# Designing a minibinder against HypC

The target is hydrogenase maturation factor HypC.

Target sequence: MCLAIPGRITSVSGDDPIMRLGRVDFGGIVKEINLAYVPEARVGDYVLAHVGFALTVIDEAEALRVFGHLEEIARIGAAEAAQ

Starting binder sequence: SEEARRRRRREVFKQPLRAFNDWSGEDYFSEEKTEEVLEKFEEAVDKGKSPAEIKEVLEEALKDVVEEQGASPEDIEDAKDLAGHIVKVYVMMQ

Modelled complex:
């Protein structure tokens, strides 16, 4: 099972709508993400990404909730490993 | 033209595999492996297979590439998910 990861679009390139690519910042790590599913996405928008595709545009509040959830999962995993 | 469509399909196909390497942090889809999978995709398209049939061909091909390189169960599932994304973009091209 894989979680969609929140990130912020820092640049967009490409003339072809289905080859429209974004540079997306995932907490300091920038990756190239296919934006075909989210033609409305703009620089500065947050997206949920999975396996190199942006699945949906989310607002900042939702991005923070998803990010907070991922941090909680990591904290639980670390606590379990220490037991 | 048919050649222009084929060239566009090849580019649409290759980018997701490159992005998957970046996403996973592994080099599963070397240039050679990318061409091997692309040939299977192009054959299925040329034979007029349905999107569902093409998805099955891609799922197996992508799974085989990552499995042969010792992929985790998670990376195997991600590779199968990628097949669905590629086919969805292919359908959007039509």

All structures and changes in binding described here are a computer model's predictions, not measurements.

## Alanine 19 to tyrosine

What happens if we change the binder's alanine 19 to tyrosine? Predicted affinity falls. From helix 1, Ala19 only grazes the target's Glu32 and Gly52, whereas tyrosine lies against Ile33, Val51 and Gly52. The ring may crowd its neighbours: binder Trp23 loses contact with target Ala49 and His50, and binder Gln15 loses its hydrogen bond to target Asn34. We keep the starting design.

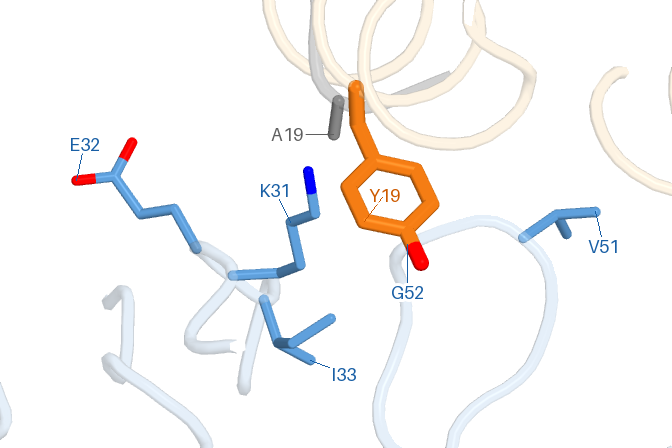
Alanine 19 to tyrosine, with the old side chain gray, the new one orange, and target Lys31, Glu32, Ile33, Val51 and Gly52 blue. Here and below, any dashes link polar atoms that lie close in one sampled model; only those that persist from model to model count as bonds in the text.

## Valine 89 to leucine

Does one extra carbon matter, taking valine 89 to leucine in helix 4? This variant is expected to be a stronger binder. Valine touches the target's Ile18 and Phe53, leucine keeps only Phe53, and binder Leu82 slips off that same ring, so the contacts do not explain the gain. This becomes the best design so far, on which we now build.

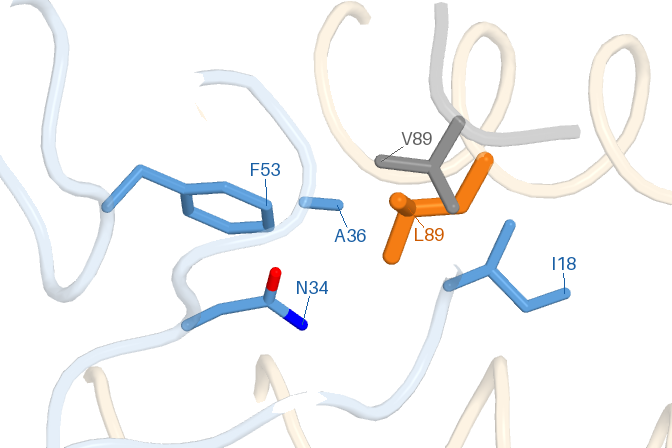
Valine 89 to leucine, beside target Ile18, Asn34, Ala36 and Phe53.

## Tryptophan 23 to serine

How does the binder respond to changing tryptophan 23 to serine? The replacement is predicted to impair binding. Trp23 extends from helix 1 into a largely nonpolar target patch made of Ile5, Ile33, Ala49, His50 and Val51. Serine merely brushes target Lys31 and is probably too small and polar to cover the patch. Tryptophan stays.

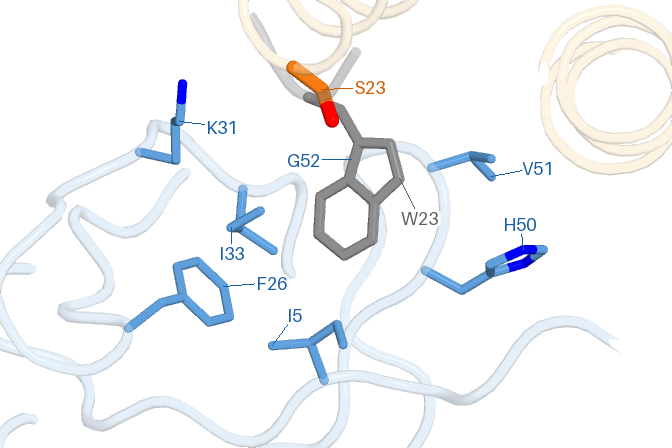
Tryptophan 23 to serine, with target residues including Ile5, Lys31, Ile33, His50 and Val51.

## Aspartate 81 to asparagine, leucine 82 to glutamate, leucine 89 to tyrosine

What if helix 4 takes Asn81, Glu82 and Tyr89 together? Predicted affinity falls sharply. Beforehand, binder Asp81 grazes target His50, binder Leu82 grazes target Val51 and Phe53, and binder Leu89 rests on Phe53. The variant cannot be placed reliably on the target, so we cannot read its contacts or blame any one replacement. We discard it.

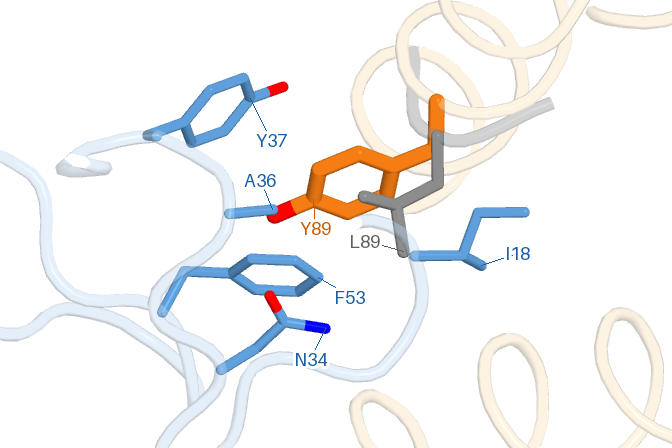
Leucine 89 to tyrosine, with target Ile18, Asn34, Ala36, Tyr37 and Phe53.

## Tryptophan 23 to asparagine, histidine 85 to methionine, methionine 92 to aspartate

How does a binder with Asn23, Met85 and Asp92 fare? The predicted effect is negative. Asn23 only skims the area that tryptophan covers. In helix 4, Met85 retains histidine's target partners, Tyr37 and Phe53, and adds Leu55, while Asp92 gives up methionine's packing against target Ile18 and Ala36. Lost nonpolar contact is a plausible cause, though the replacements cannot be separated. None is kept.

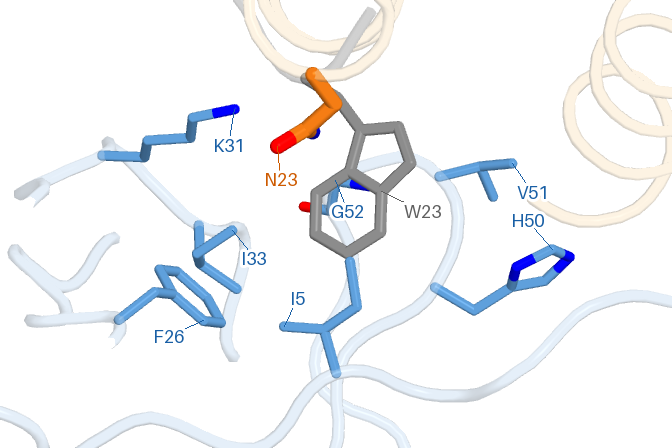
Tryptophan 23 to asparagine, among target residues including Ile5, Lys31, Ile33, Val51 and Gly52.

## Leucine 89 to isoleucine

What comes of rearranging the same atoms, leucine 89 to isoleucine? This variant is expected to be a weaker binder. Isoleucine keeps target Phe53 and adds Ile18, reproducing valine's contacts. Both isoleucine and valine branch next to the backbone, which helices generally tolerate less well, and that may matter more than the added contact. We retain leucine.

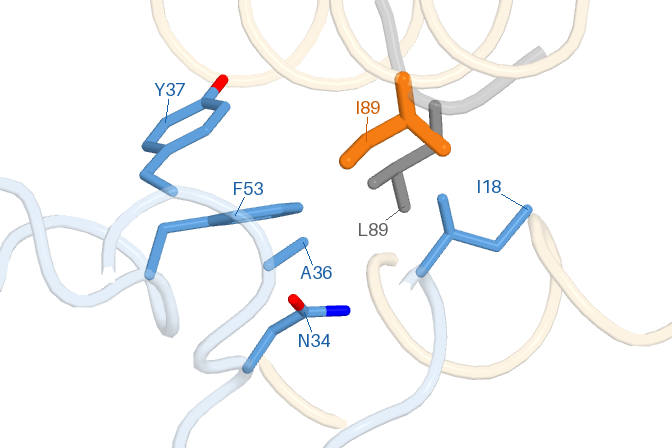
Leucine 89 to isoleucine, near target Ile18, Asn34, Ala36, Tyr37 and Phe53.

## Tryptophan 23 to threonine, histidine 85 to leucine, methionine 93 to phenylalanine

What should we expect from Thr23, Leu85 and Phe93 in one binder? Together they are predicted to impair binding severely. They remove Trp23's broad ring, the histidine that hydrogen bonds to target Tyr37, and a helix 4 methionine resting on target Ile18. No trustworthy bound arrangement emerges to show what the new side chains do, and the variant is dropped.

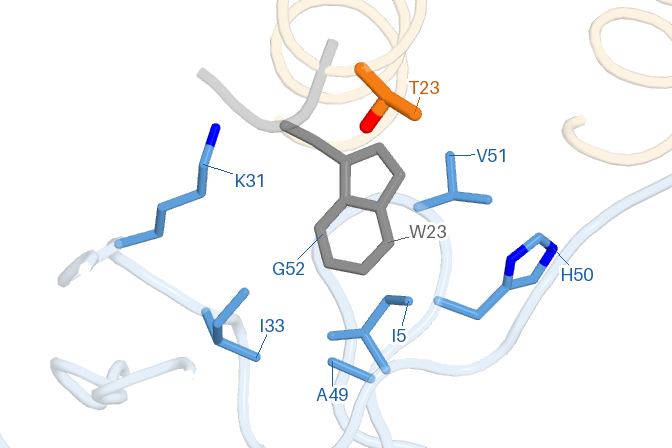
Tryptophan 23 to threonine, with target residues including Ile5, Ile33, Ala49, His50 and Val51.

## Valine 12 to alanine, phenylalanine 41 to tyrosine, lysine 88 to arginine

Where do Ala12, Tyr41 and Arg88 take the binder? Predicted affinity rises. In helix 1, alanine reduces valine's packing against target Ile18 and Met19 to a light touch. Position 41, in helix 2, has no consistent target contact before or after, and Arg88 in helix 4 leans on target Tyr37 as lysine does. These contacts offer no clear explanation, and all three replacements enter the best design so far as a group.

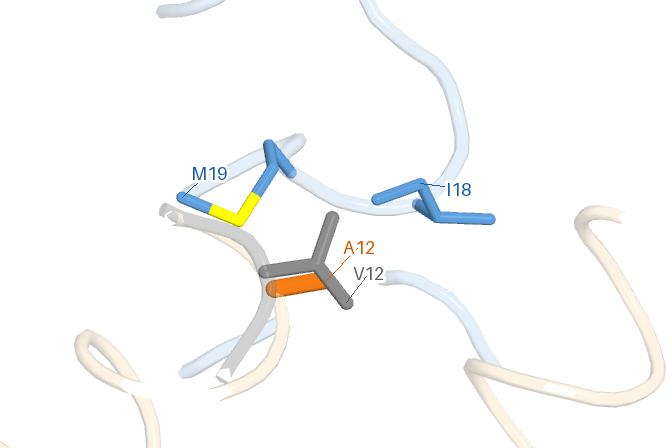
Valine 12 to alanine, beside target Ile18 and Met19.

## Aspartate 78 to glutamine

What does removing a charge do, changing aspartate 78 to glutamine? Predicted affinity is essentially unchanged. Asp78, in helix 4, hydrogen bonds to the target's His50 and touches its Val51, while glutamine keeps only Val51. That hydrogen bond seems dispensable, but with nothing gained, aspartate stays.

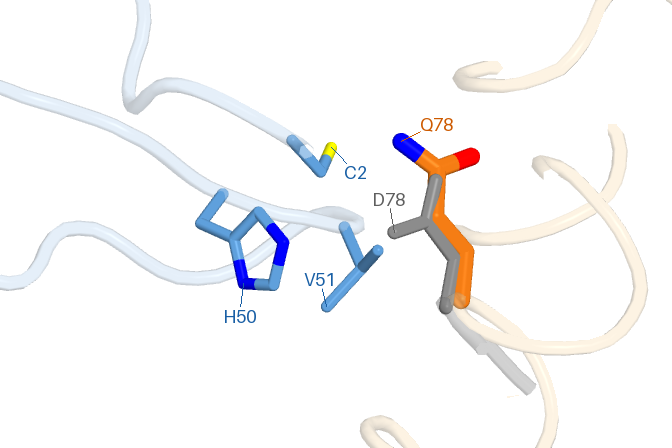
Aspartate 78 to glutamine, near target Cys2, His50 and Val51.

## Alanine 19 to leucine

And if we change alanine 19 to leucine? The replacement is predicted to improve binding. Where alanine hardly reaches the target, leucine settles against its Leu21, Glu32, Asn34 and Gly52. Binder Glu11 and Ala12 also close onto target Met19, and binder Gln15 gains a hydrogen bond to that residue's backbone. Leucine seems to fill a gap without intruding on binder Trp23, as tyrosine may do. It joins the best design so far.

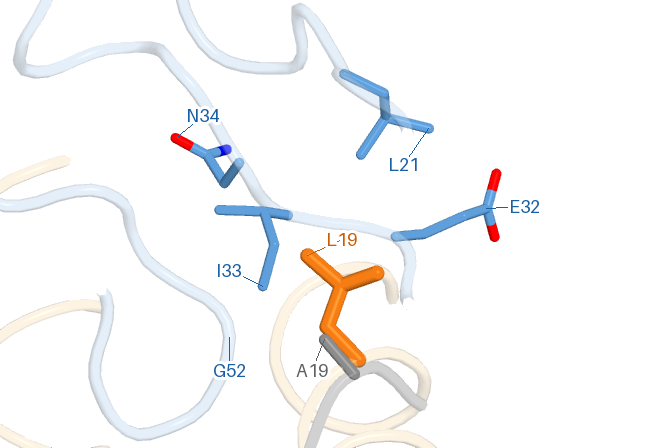
Alanine 19 to leucine, with target Leu21, Glu32, Ile33, Asn34 and Gly52.

## Aspartate 81 to proline

How does helix 4 take a change of aspartate 81 to proline? The predicted effect is about neutral. Proline keeps aspartate's contact with target His50 and adds Val51, and binder His85 gains a hydrogen bond to the His50 backbone. Meanwhile, binder Asp78 loses its bond to His50. Gains and losses may cancel, and we keep Asp81.

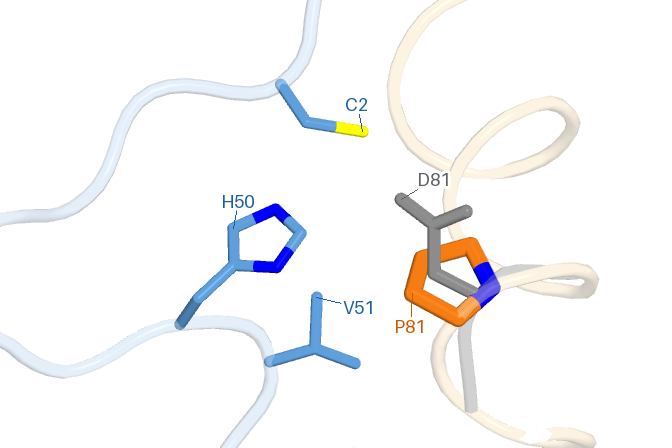
Aspartate 81 to proline, beside target Cys2, His50 and Val51.

## Leucine 89 to tyrosine

What does leucine 89 to tyrosine do on its own? Predicted affinity falls. Tyrosine preserves the packing that leucine by now makes with target Ile18 and Phe53, and adds hydrogen bonds to target Asn34 and the Ile18 backbone. However, binder Met93 loses target Ile18, and binder Leu19 loses target Gly52. The new bonds may not repay the cost of accommodating a bulky ring and stripping water from its hydroxyl. Leucine remains.

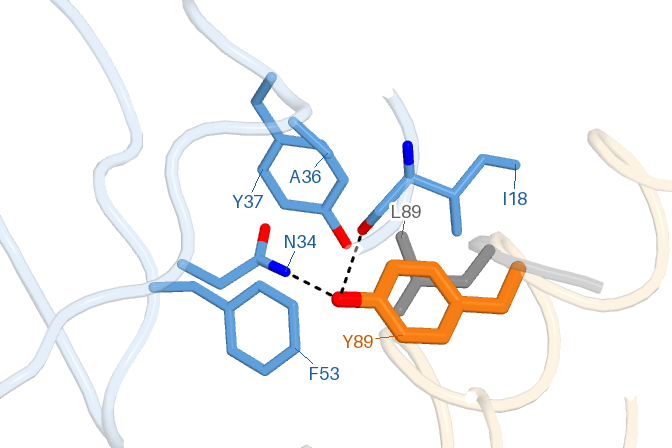
Leucine 89 to tyrosine, among target Ile18, Asn34, Ala36, Tyr37 and Phe53.

## Leucine 89 to proline

And leucine 89 to proline? We can expect a weaker binder. Proline holds neither target Ile18 nor Phe53, and binder Met92 also lets go of Ile18. The lost packing probably contributes, as may proline's inability to donate a helical backbone hydrogen bond. We set the variant aside.

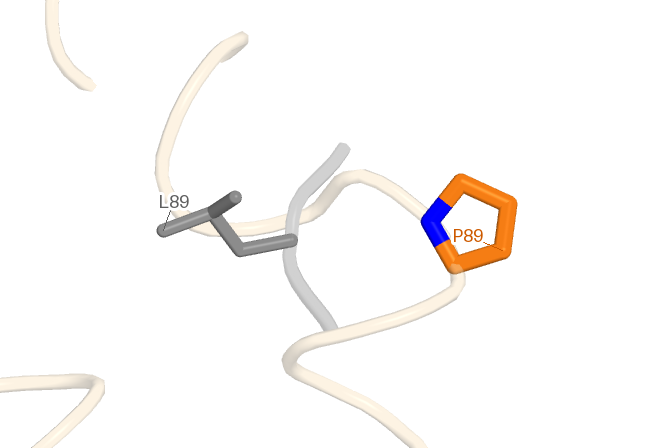
Leucine 89 to proline, with the old binder superimposed on the new pose and no target residue near enough to draw.

## Tryptophan 23 to valine, arginine 88 to threonine, leucine 89 to tyrosine

What follows from giving the binder Val23, Thr88 and Tyr89? The predicted effect is strongly negative. Valine, though nonpolar, trades tryptophan's broad packing for a faint touch on target Ile33 and Gly52. Thr88 still meets target Tyr37, and Tyr89 again bonds to target Asn34 and the Ile18 backbone but leaves Phe53. The earlier single replacements make positions 23 and 89 likely contributors, in unknown shares. Nothing is carried forward.

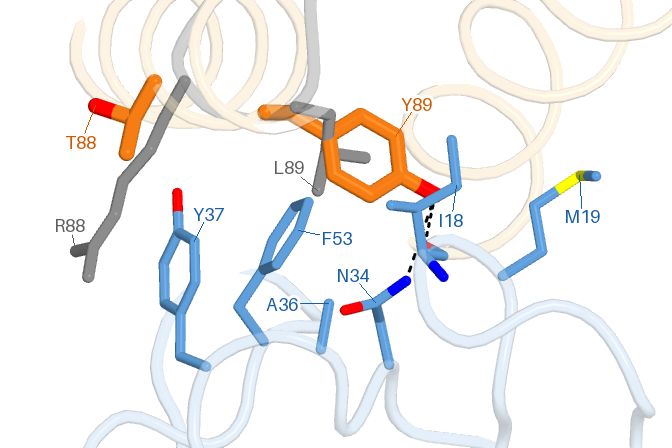
Leucine 89 to tyrosine and arginine 88 to threonine, with target residues including Ile18, Asn34, Tyr37 and Phe53.

## Arginine 8 to lysine, leucine 19 to phenylalanine, arginine 88 to isoleucine

How about Lys8, Phe19 and Ile88 together? This variant is expected to be a much weaker binder. Lys8 in helix 1 preserves the salt bridge to target Asp16, and Ile88 stays on target Tyr37. Phe19, however, leaves target Leu21, Glu32 and Asn34 for Ile33 and Val51, and binder Arg18 loses its salt bridge to Glu32. The resemblance to Tyr19 casts suspicion on the ring without isolating it. We keep none of them.

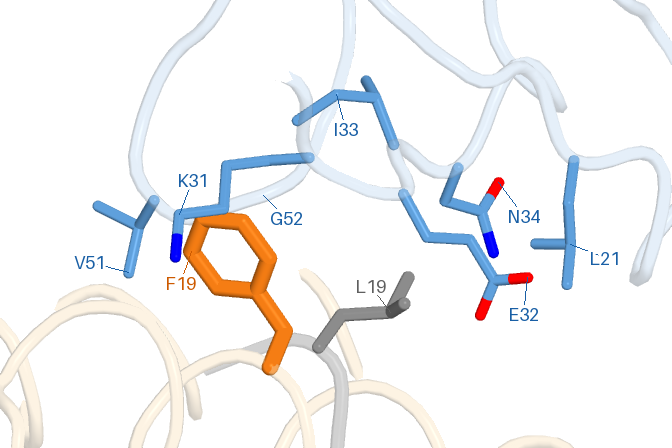
Leucine 19 to phenylalanine, with target residues including Leu21, Glu32, Ile33, Asn34 and Val51.

## Arginine 88 to glutamine

Does it matter if we change arginine 88 to glutamine? Predicted binding stays about level. Both side chains lie against target Tyr37, suggesting that this contact needs no positive charge. Binder Leu19 loses target Gly52 at no evident cost. Arginine is retained.

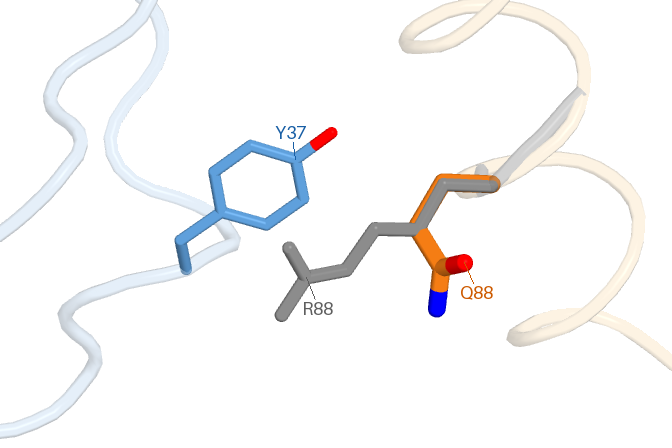
Arginine 88 to glutamine, beside target Tyr37.

## Glutamate 11 to aspartate

What about shortening glutamate 11 to aspartate in helix 1? The variant is expected to bind about as well. Either acid reaches target Met19, so the extra carbon appears unimportant. The best design so far keeps glutamate.

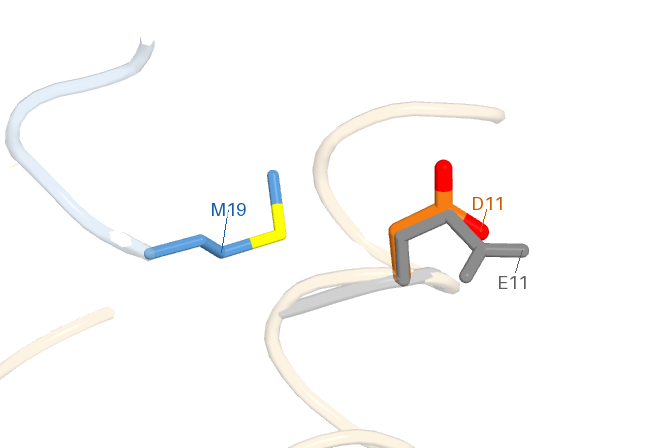
Glutamate 11 to aspartate, next to target Met19.

## Alanine 12 to valine

What if we return alanine 12 to valine? Predicted affinity hardly moves. Alanine touches target Met19, and valine reaches Ile18 as well. Either seems to suit the present design, which cautions us against crediting alanine for the earlier group's gain. Ala12 stays.

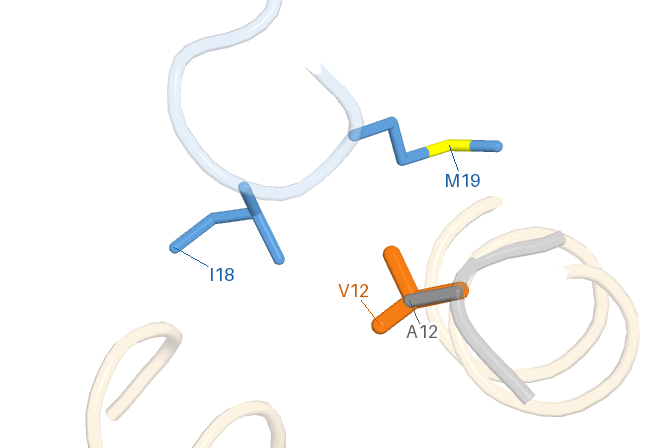
Alanine 12 to valine, with target Ile18 and Met19.

## Arginine 8 to isoleucine, alanine 12 to methionine, leucine 89 to isoleucine

How does the binder do with Ile8, Met12 and Ile89? The combination is predicted to impair binding. Ile8 forfeits the salt bridge to target Asp16. Met12 covers target Ile18 and Met19, while binder Glu11 loses Met19, and Ile89 keeps leucine's partners. The missing salt bridge may matter, but Ile89 alone has already lowered predicted affinity, so we cannot tell. The variant is not adopted.

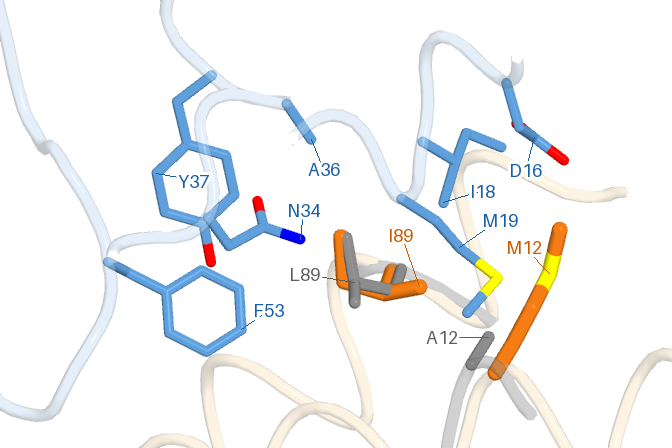
Leucine 89 to isoleucine and alanine 12 to methionine, with target residues including Asp16, Ile18, Met19 and Phe53.

## What does HypC want from a binder?

The best design overall carries valine 89 to leucine, valine 12 to alanine, phenylalanine 41 to tyrosine, lysine 88 to arginine and alanine 19 to leucine. Its interface is modelled with confidence, and it is expected to be a much stronger binder than the starting design.

Final binder sequence: SEEARRRRRREAFKQPLRLFNDWSGEDYFSEEKTEEVLEKYEEAVDKGKSPAEIKEVLEEALKDVVEEQGASPEDIEDAKDLAGHIVRLYVMMQ

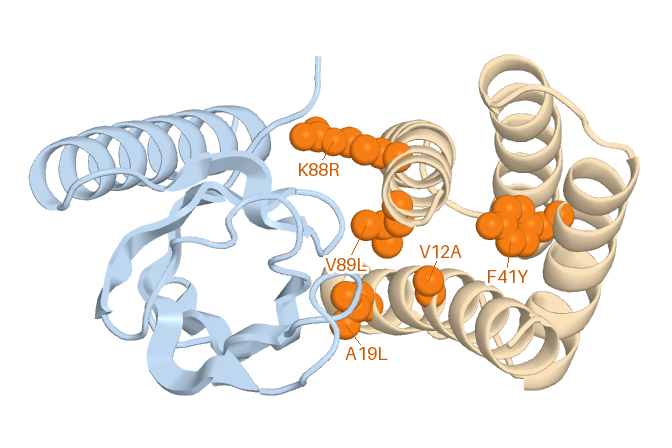
The whole final complex, with the target pale blue, the binder pale orange and side chains that differ from the start as orange spheres.

The predictions favor well-fitted nonpolar side chains on binder helices 1 and 4. Position 23 does best with tryptophan, spread over target Ile5, Ile33, Ala49, His50 and Val51. Leucine is preferred both at 19, reaching target Leu21, Glu32 and Asn34, and at 89, against target Ile18 and Phe53.

Around this core, the binder's Arg8 and Arg18 form salt bridges with the target's Asp16 and Glu32, and its Gln15 and His85 hydrogen bond to the target's Asn34 and Tyr37. Binder Met92 and Met93 cover target Ile18. No variant tests any of these residues alone. Binder positions 11, 12, 78, 81 and 88 look more forgiving, each accepting a single replacement with little predicted change.

The predictions argue against shrinking Trp23, placing an aromatic ring at 19, or using valine, isoleucine, proline or tyrosine at 89. They favor side chains that suit both their helix and their neighbours, even over ones that add contacts or hydrogen bonds.